# A nanobody against an McjB C-terminal domain protein

A tryptophan sits in a helix of the target, a microcin J25-processing protein McjB C-terminal domain-containing protein from Nostocaceae, and several side chains of a 119-residue nanobody gather around its ring. All structures and binding effects described here are computed, not measured.

Target sequence: MLVMNNDFIDQLREELDIWDNSPTECDGHSKVLSTILFNKGIEHIICCGSFQWIGHGQVSPHYWIELPSGNLTIDYRARMWCRVMKNPQLVDVEVPHSIFKSAYWNQVEYTKIQKLIPEEFGIPLEDWLFKILTVSI

Starting binder: QVQLQESGGGLVQAGGSLRLSCAASERLSSFAVIGWYRQAPGKEREFVATIINSGVTAYADSVKGRFTISRDNAKNTVYLQMNSLKPEDTAVYYCAAYRFRGGKPTFYWGQGTQVTVSS

The predicted pose of the binder on its target:
């Protein structure tokens, strides 16, 4: 059983932050993160649903990751969507980014329609990373 | 240098429909997000709709269910189909594209096209 202490989360965040600037969208980015987590033996759930910023707009489908043992959410694209929805020239939006507690930003809502586990993705790591990093979707 | 050129604006009666087009000078797949914003007189520019390469769409709450964004990659063109138009939809509509580059987000803007909805 992995221990989700602050040192572990900080090291994981540093590793995952490398991919923040990848040319991937919320679905492709979630697949990259899931592949990394799977190879590190970290239990996680891939979530698909909608992302609503109340009073602004909605993204559907949206993909993100949950780490159930730490009650954590991983989402590197929610902040991008909020910037897109707010005002492209004014990007001062207080939206959690990277790895954060699942608890609570009450101006946004995640609506989960489907949960996937890594084994159900069914794509070998090498093929999937190659497809995401070298082939336009 | 990225160029975005809008077309299809005009005057339409309330309840009518209009289709905007945005032609890009580069392949649409080079942008993370491409879509539409609008600005009414005396108001801030606001988000309308966007689409990404995988087909994921985002809509402002005020247009959801009435507007549909789509893309034609072969023509490097993004479309905004606007149905059930209301006077409140009157604005200059801007095509915009968003790209990540080395941790720096960059937006590119068209010159805008006027949409006027008469009551």
């Amino acid at each position: 059983m992995l221990v989700m202490n602050n040192d572990f989360i900080d090291q994981l965040r540093e590793e995952l932050d490398i991919w923040d600037n990848s040319p991937t969208e919320c679905d492709g980015h979630s697949k990259v993160l899931s592949t990394i987590l799977f190879n590190k033996g970290i239990e996680h759930i891939i979530c698909c649903g909608s992302f609503q910023w109340i009073g602004h707009g909605q993204v559907s489908p949206h993909y993100w990751i949950e780490l159930p043992s730490g009650n954590l959410t991983i989402d590197y694209r929610a902040r991008m969507w909020c910037r897109v929805m707010k005002n492209p020239q004014l990007v001062d939006v207080e939206v959690p980014h990277s790895i954060f507690k699942s608890a609570y930003w009450n101006q946004v809502e995640y609506t989960k329609i489907q949960k996937l586990i890594p084994e159900e993705f069914g794509i070998p790591l090498e093929d999937w990373l190659f497809k995401i990093l070298t082939v336009s979707i | 240098q990225v160029q975005l050129q809008e077309s299809g604006g005009g005057l339409v009666q309330a309840g009518g429909s209009l289709r905007l087009s945005c032609a890009a000078s580069e392949r649409l797949s080079s942008f993370a997000v491409i879509g539409w914003y609008r600005q009414a007189p005396g108001k801030e520019r606001e988000f309308v709709a966007t689409i990404i390469n995988s087909g994921v769409t985002a809509y402002a709450d005020s247009v959801k269910g009435r507007f549909t964004i789509s893309r034609d990659n072969a023509k490097n063109t993004v479309y905004l189909q606007m149905n059930s138009l209301k006077p409140e939809d009157t604005a200059v509509y801007y095509c915009a594209a968003y790209r990540f580059r080395g941790g720096k987000p960059t937006f590119y803007w068209g010159q805008g096209t006027q949409v006027t909805v008469s009551s």

Numbering runs sequentially along each chain, without an antibody scheme. The tryptophan is target W81, contacted by binder V33 in CDR1 and I52, V56 and A58 in CDR2. Nearby, binder T57 and Y59 form backbone hydrogen bonds with a target strand at S60 and Q58. Each trial mutates the incumbent, the best design so far.

## 1. I to Y at position 52

Given I to Y at position 52, the variant is expected to fall short of the incumbent in binding. Binder I52 rests against target E25 and W81, whereas the tyrosine variant has no reliable pose. The ring may be too bulky for this spot.

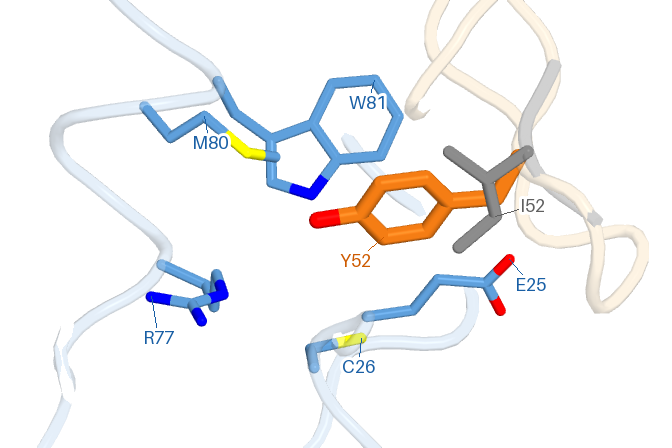
I to Y at position 52, with the old side chain gray, the new one orange, and target residues including E25 and W81 blue. Dashes in these pictures mark polar contacts in a single prediction; the discussion ignores those that don't recur across predictions.

## 2. S to F at position 54, G to D at position 102

Together, these mutations are expected to lower affinity sharply. Binder S54 only grazes target D27, and G102 in CDR3 has no lasting contact. The variant cannot be placed with confidence, and such sparse contacts do not explain the loss.

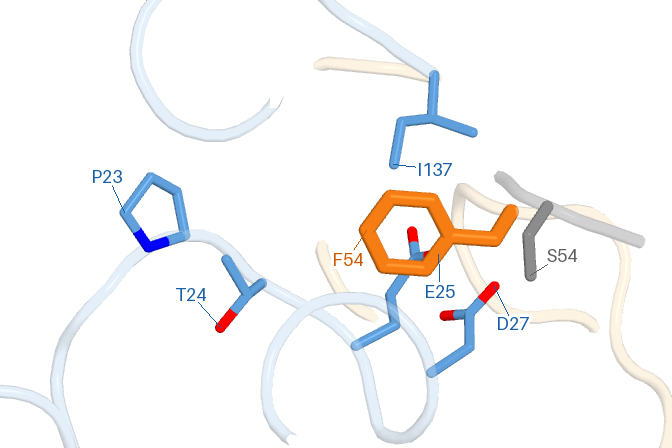
S to F at position 54, overlaid on the incumbent's pose near target E25 and D27.

## 3. T to L at position 57, A to F at position 58

Status of this pair: predicted affinity greatly diminished versus the incumbent. Binder T57 pairs with the backbone of target S60, while A58 tucks its methyl against target V59 and W81. No dependable pose emerges afterward. Added bulk could pry the paired backbones apart, though either mutation might be responsible.

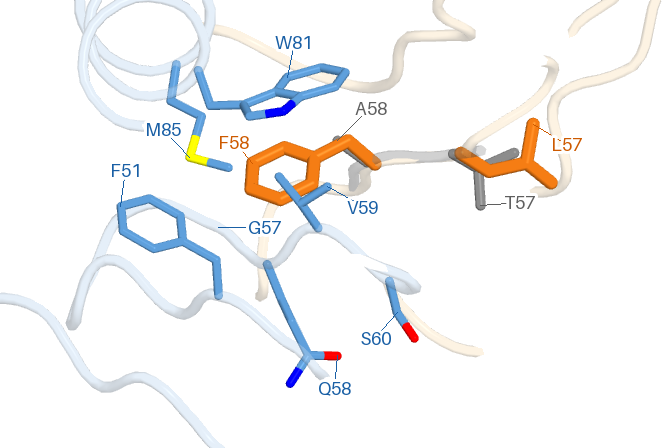
T to L at position 57 and A to F at position 58, overlaid on the incumbent's pose near target V59, S60 and W81.

## 4. T to M at position 50, N to Y at position 53

Given these CDR2 mutations, binding is expected to fall far short of the incumbent's. Binder T50 lightly touches target W81 and V84, and N53 has no steady partner. The variant's placement is uncertain. Methionine may crowd the target helix, but its effect is not isolated.

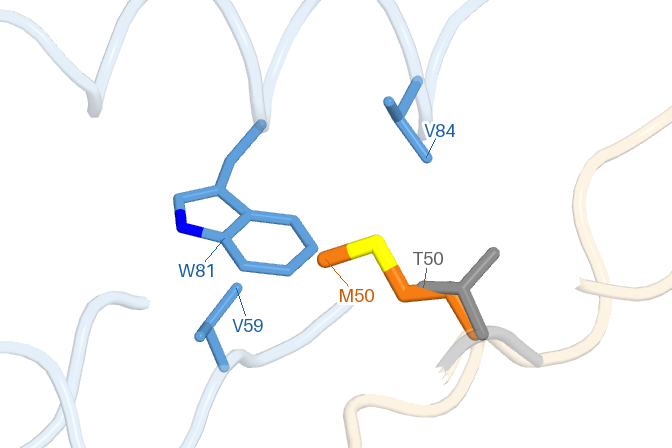
T to M at position 50, overlaid on the incumbent's pose near target V59, W81 and V84.

## 5. A to Y at position 58, Y to L at position 98

These mutations are expected to lower affinity substantially. In the incumbent, A58 meets target V59 and W81, and Y98 in CDR3 lies against target M80. The variant settles into no clear pose, which could reflect crowding at 58, lost aromatic packing at 98, or both.

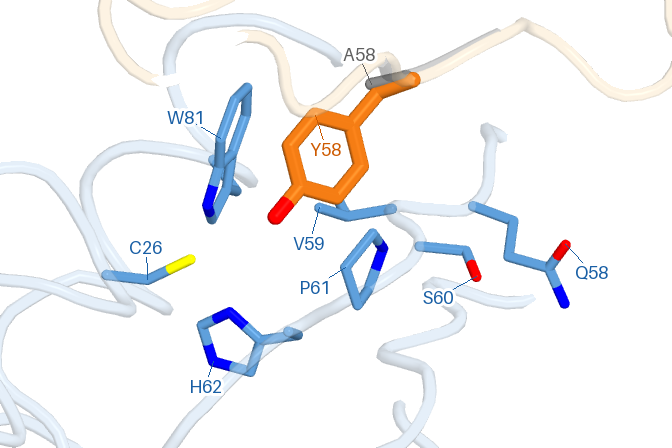
A to Y at position 58, overlaid on the incumbent's pose near target V59 and W81.

## 6. S to F at position 54, Y to L at position 98

Status of this combination: predicted affinity far below the incumbent's. Binder S54 borders target D27 and Y98 contacts target M80, but their replacements cannot be reliably located. Phenylalanine may suit the acidic neighbor poorly. Both mutations recur from earlier pairs, yet neither is tested alone.

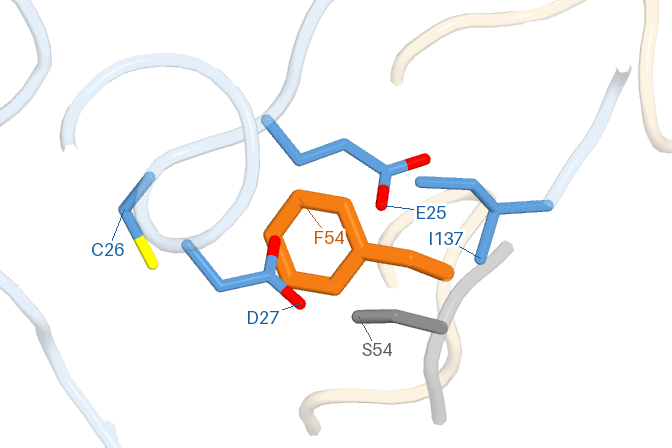
S to F at position 54, overlaid on the incumbent's pose near target E25, C26 and D27.

## 7. I to K at position 52, G to A at position 102

Given these mutations, the variant is expected to roughly equal the incumbent in binding. Binder K52 keeps isoleucine's contacts with target E25 and W81, plausibly through its flexible hydrocarbon stem, without forming a salt bridge. Binder A102 just brushes target N21. Neither mutation is kept.

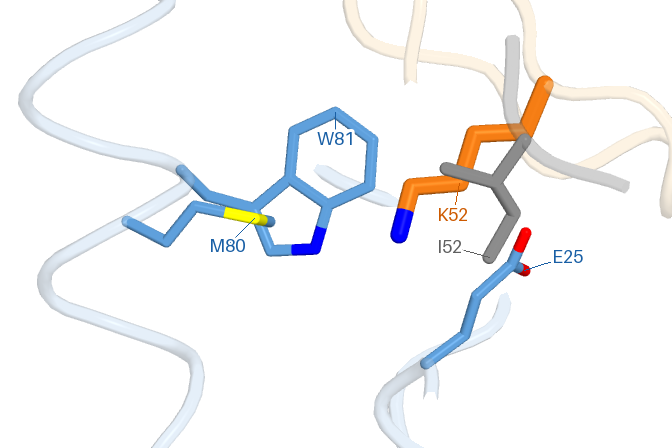
I to K at position 52, beside target E25, M80 and W81.

## 8. N to R at position 53

This mutation is expected to leave affinity essentially intact. Where binder N53 has no stable contact, arginine forms a salt bridge with target E25 and a hydrogen bond to the backbone of target P23. The cost of desolvating and ordering a long side chain may cancel the benefit. The incumbent stays.

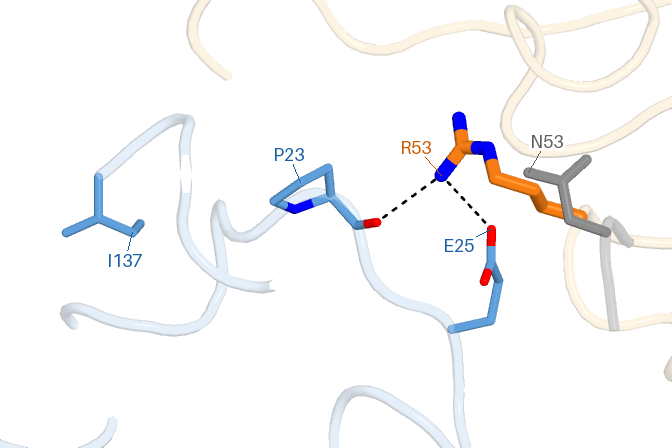
N to R at position 53, beside target P23 and E25.

## 9. V to F at position 56

Status of V to F: predicted affinity greatly diminished. Binder V56 fits against target P61 and W81, while the phenylalanine variant lacks a trustworthy pose. A rigid ring probably needs more room than these neighbors allow.

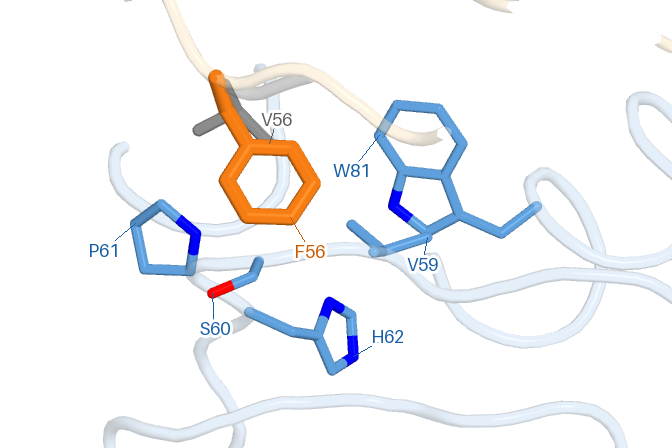
V to F at position 56, overlaid on the incumbent's pose near target P61 and W81.

## 10. A to F at position 58

Given this mutation alone, the variant is expected to bind far more weakly than the incumbent. Alanine's fit against target V59 and W81 gives way to an uncertain pose, suggesting a tight space. This mutation could by itself account for the result of trial 3.

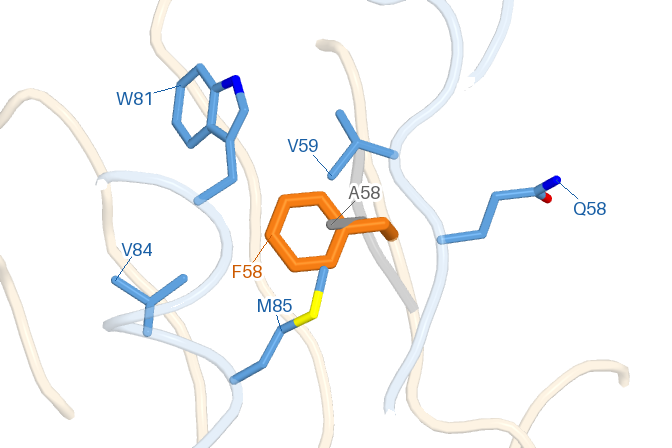
A to F at position 58, beside target V59, W81 and M85.

## 11. V to M at position 56

Methionine here is expected to lower affinity. Binder M56 keeps target P61 and reaches C26, D27 and Y63, but gives up valine's packing against W81. Compact contact with the tryptophan seems to matter more than a wider reach.

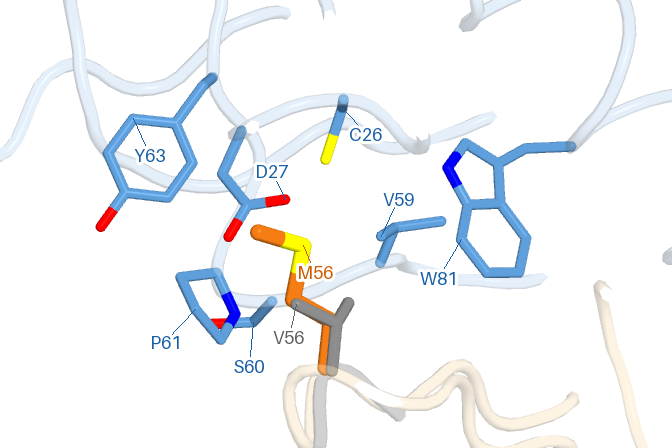
V to M at position 56, among target C26, D27, P61, Y63 and W81.

## 12. I to S at position 52

Status of I to S: predicted affinity greatly improved over the incumbent. Isoleucine's packing against target E25 and W81 is replaced by a hydrogen bond to E25. A small hydroxyl side chain plausibly suits the carboxylate better and eases crowding. Although binder D61 loses its hydrogen bond to the backbone of target G55, this variant becomes the incumbent.

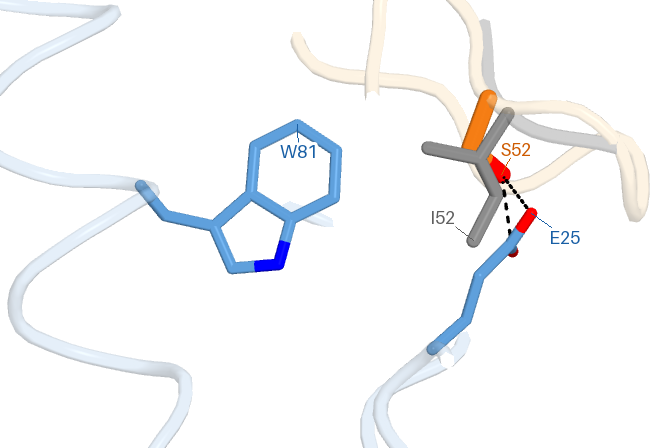
I to S at position 52, beside target E25 and W81.

## 13. A to W at position 58

Given A to W, binding is expected to fall far short of the new incumbent's. Alanine nestles against target V59 and W81, but tryptophan yields no convincing pose. As with phenylalanine and tyrosine, excess size is the likely cause.

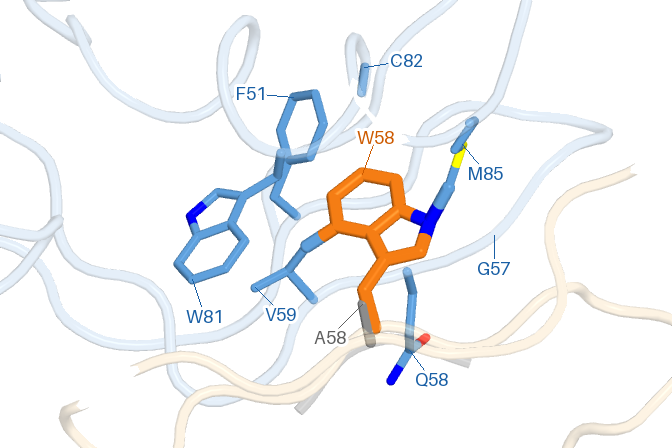
A to W at position 58, among target F51, V59, W81 and M85.

## 14. S to L at position 52, F to R at position 107

These mutations are expected to lower affinity steeply. They remove the binder hydroxyl that bonds to target E25 and the CDR3 ring that leans on target P88. The resulting pose is unresolved, and the two effects cannot be separated.

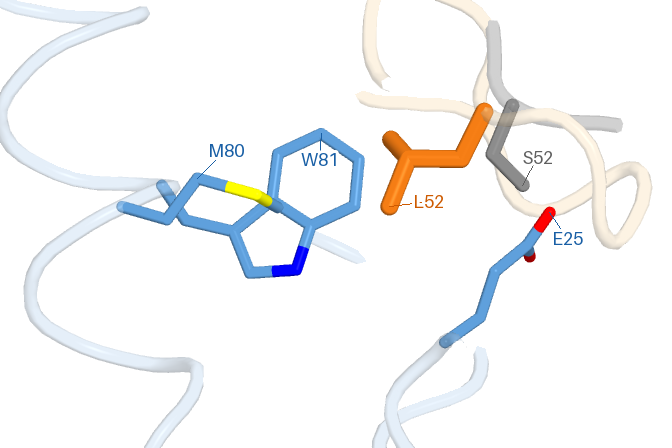
S to L at position 52, overlaid on the incumbent's pose near target E25 and W81.

## 15. V to T at position 56, P to E at position 105

Status of this pair: predicted affinity improved over the incumbent. Threonine, shaped much like valine, preserves packing against target P61 and W81 and adds a hydrogen bond to the P61 backbone. In CDR3, where P105 has no steady contact, E105 forms a salt bridge with target R83. Either or both may contribute, and both pass into the new incumbent.

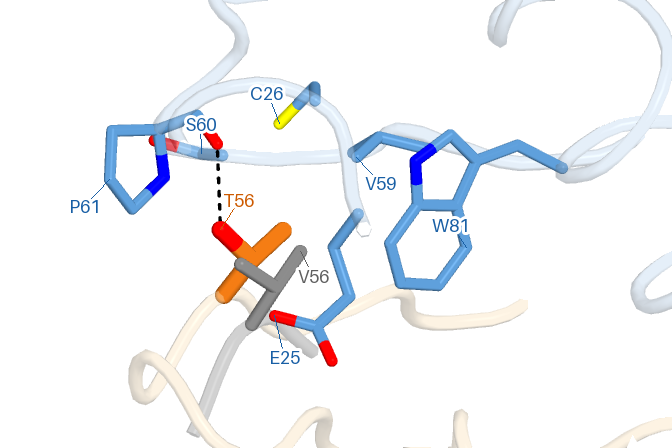
V to T at position 56, beside target P61 and W81.

## 16. S to L at position 52

Given S to L alone, the variant is expected to bind less well than the incumbent. Binder S52 now sits against target E25 and W81, and leucine does too. However, binder V33 loses its packing against target W81 and V84, and binder T50 loses W81. The larger side chain appears to hold its neighbors away from the helix.

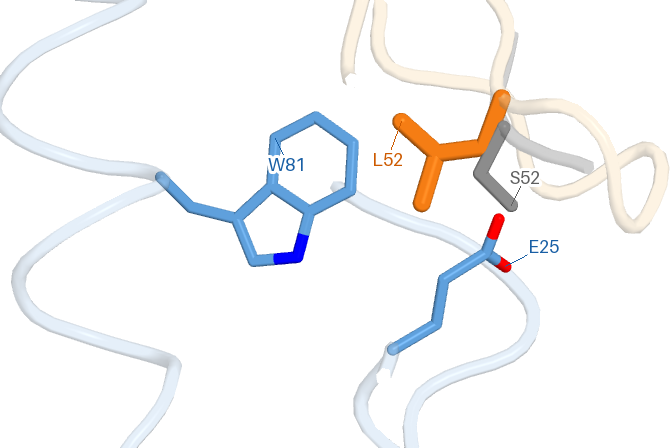
S to L at position 52, beside target E25 and W81.

## 17. G to L at position 55

This CDR2 mutation is expected to leave affinity about the same. Binder G55 has no persistent contact, and leucine only skims target S60 and P61, probably burying little surface. The incumbent stays.

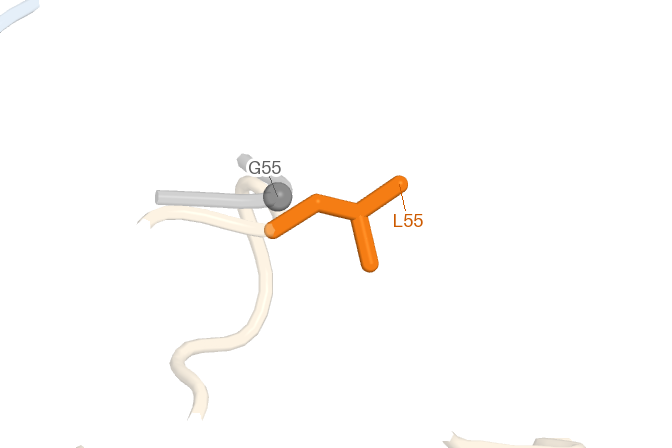
G to L at position 55, with no target residue close enough to be drawn.

## The best design and what the target wants

The best design is the variant from trial 15, carrying I to S at position 52, V to T at position 56 and P to E at position 105. Its interface is modelled with confidence, and it is predicted to bind far better than the start.

Final binder: QVQLQESGGGLVQAGGSLRLSCAASERLSSFAVIGWYRQAPGKEREFVATISNSGTTAYADSVKGRFTISRDNAKNTVYLQMNSLKPEDTAVYYCAAYRFRGGKETFYWGQGTQVTVSS

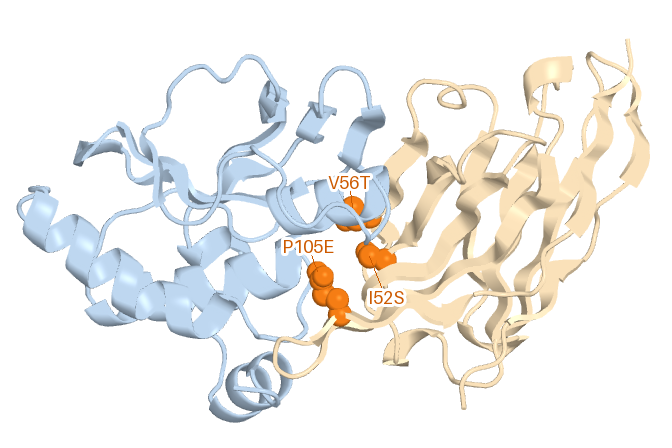
The final complex, with the target pale blue, the binder pale orange, and side chains that differ from the start as orange spheres.

The predictions favor a binder that fits closely around target W81, using the compact side chains of V33, T50, S52, T56 and A58. Binder T57 and Y59 pair with the target strand, and framework D61 and K64 add hydrogen bonds to target Q52, H56 and Q58. Binder aromatics Y37, F47, Y98 and F107 cover the patch formed by target M80, V84, M85 and P88.

At binder position 52, small, polar serine is favored over isoleucine, leucine or tyrosine. Position 58 favors alanine over every aromatic tried, and position 56 favors a short, branched side chain. Threonine there and glutamate at 105, facing target R83, are supported as a pair. Extra contacts from binder positions 53, 55 and 102 bring no clear predicted gain. Above all, the predictions favor keeping bulk out of positions 52, 56 and 58, where it seems to spoil the fit around the tryptophan.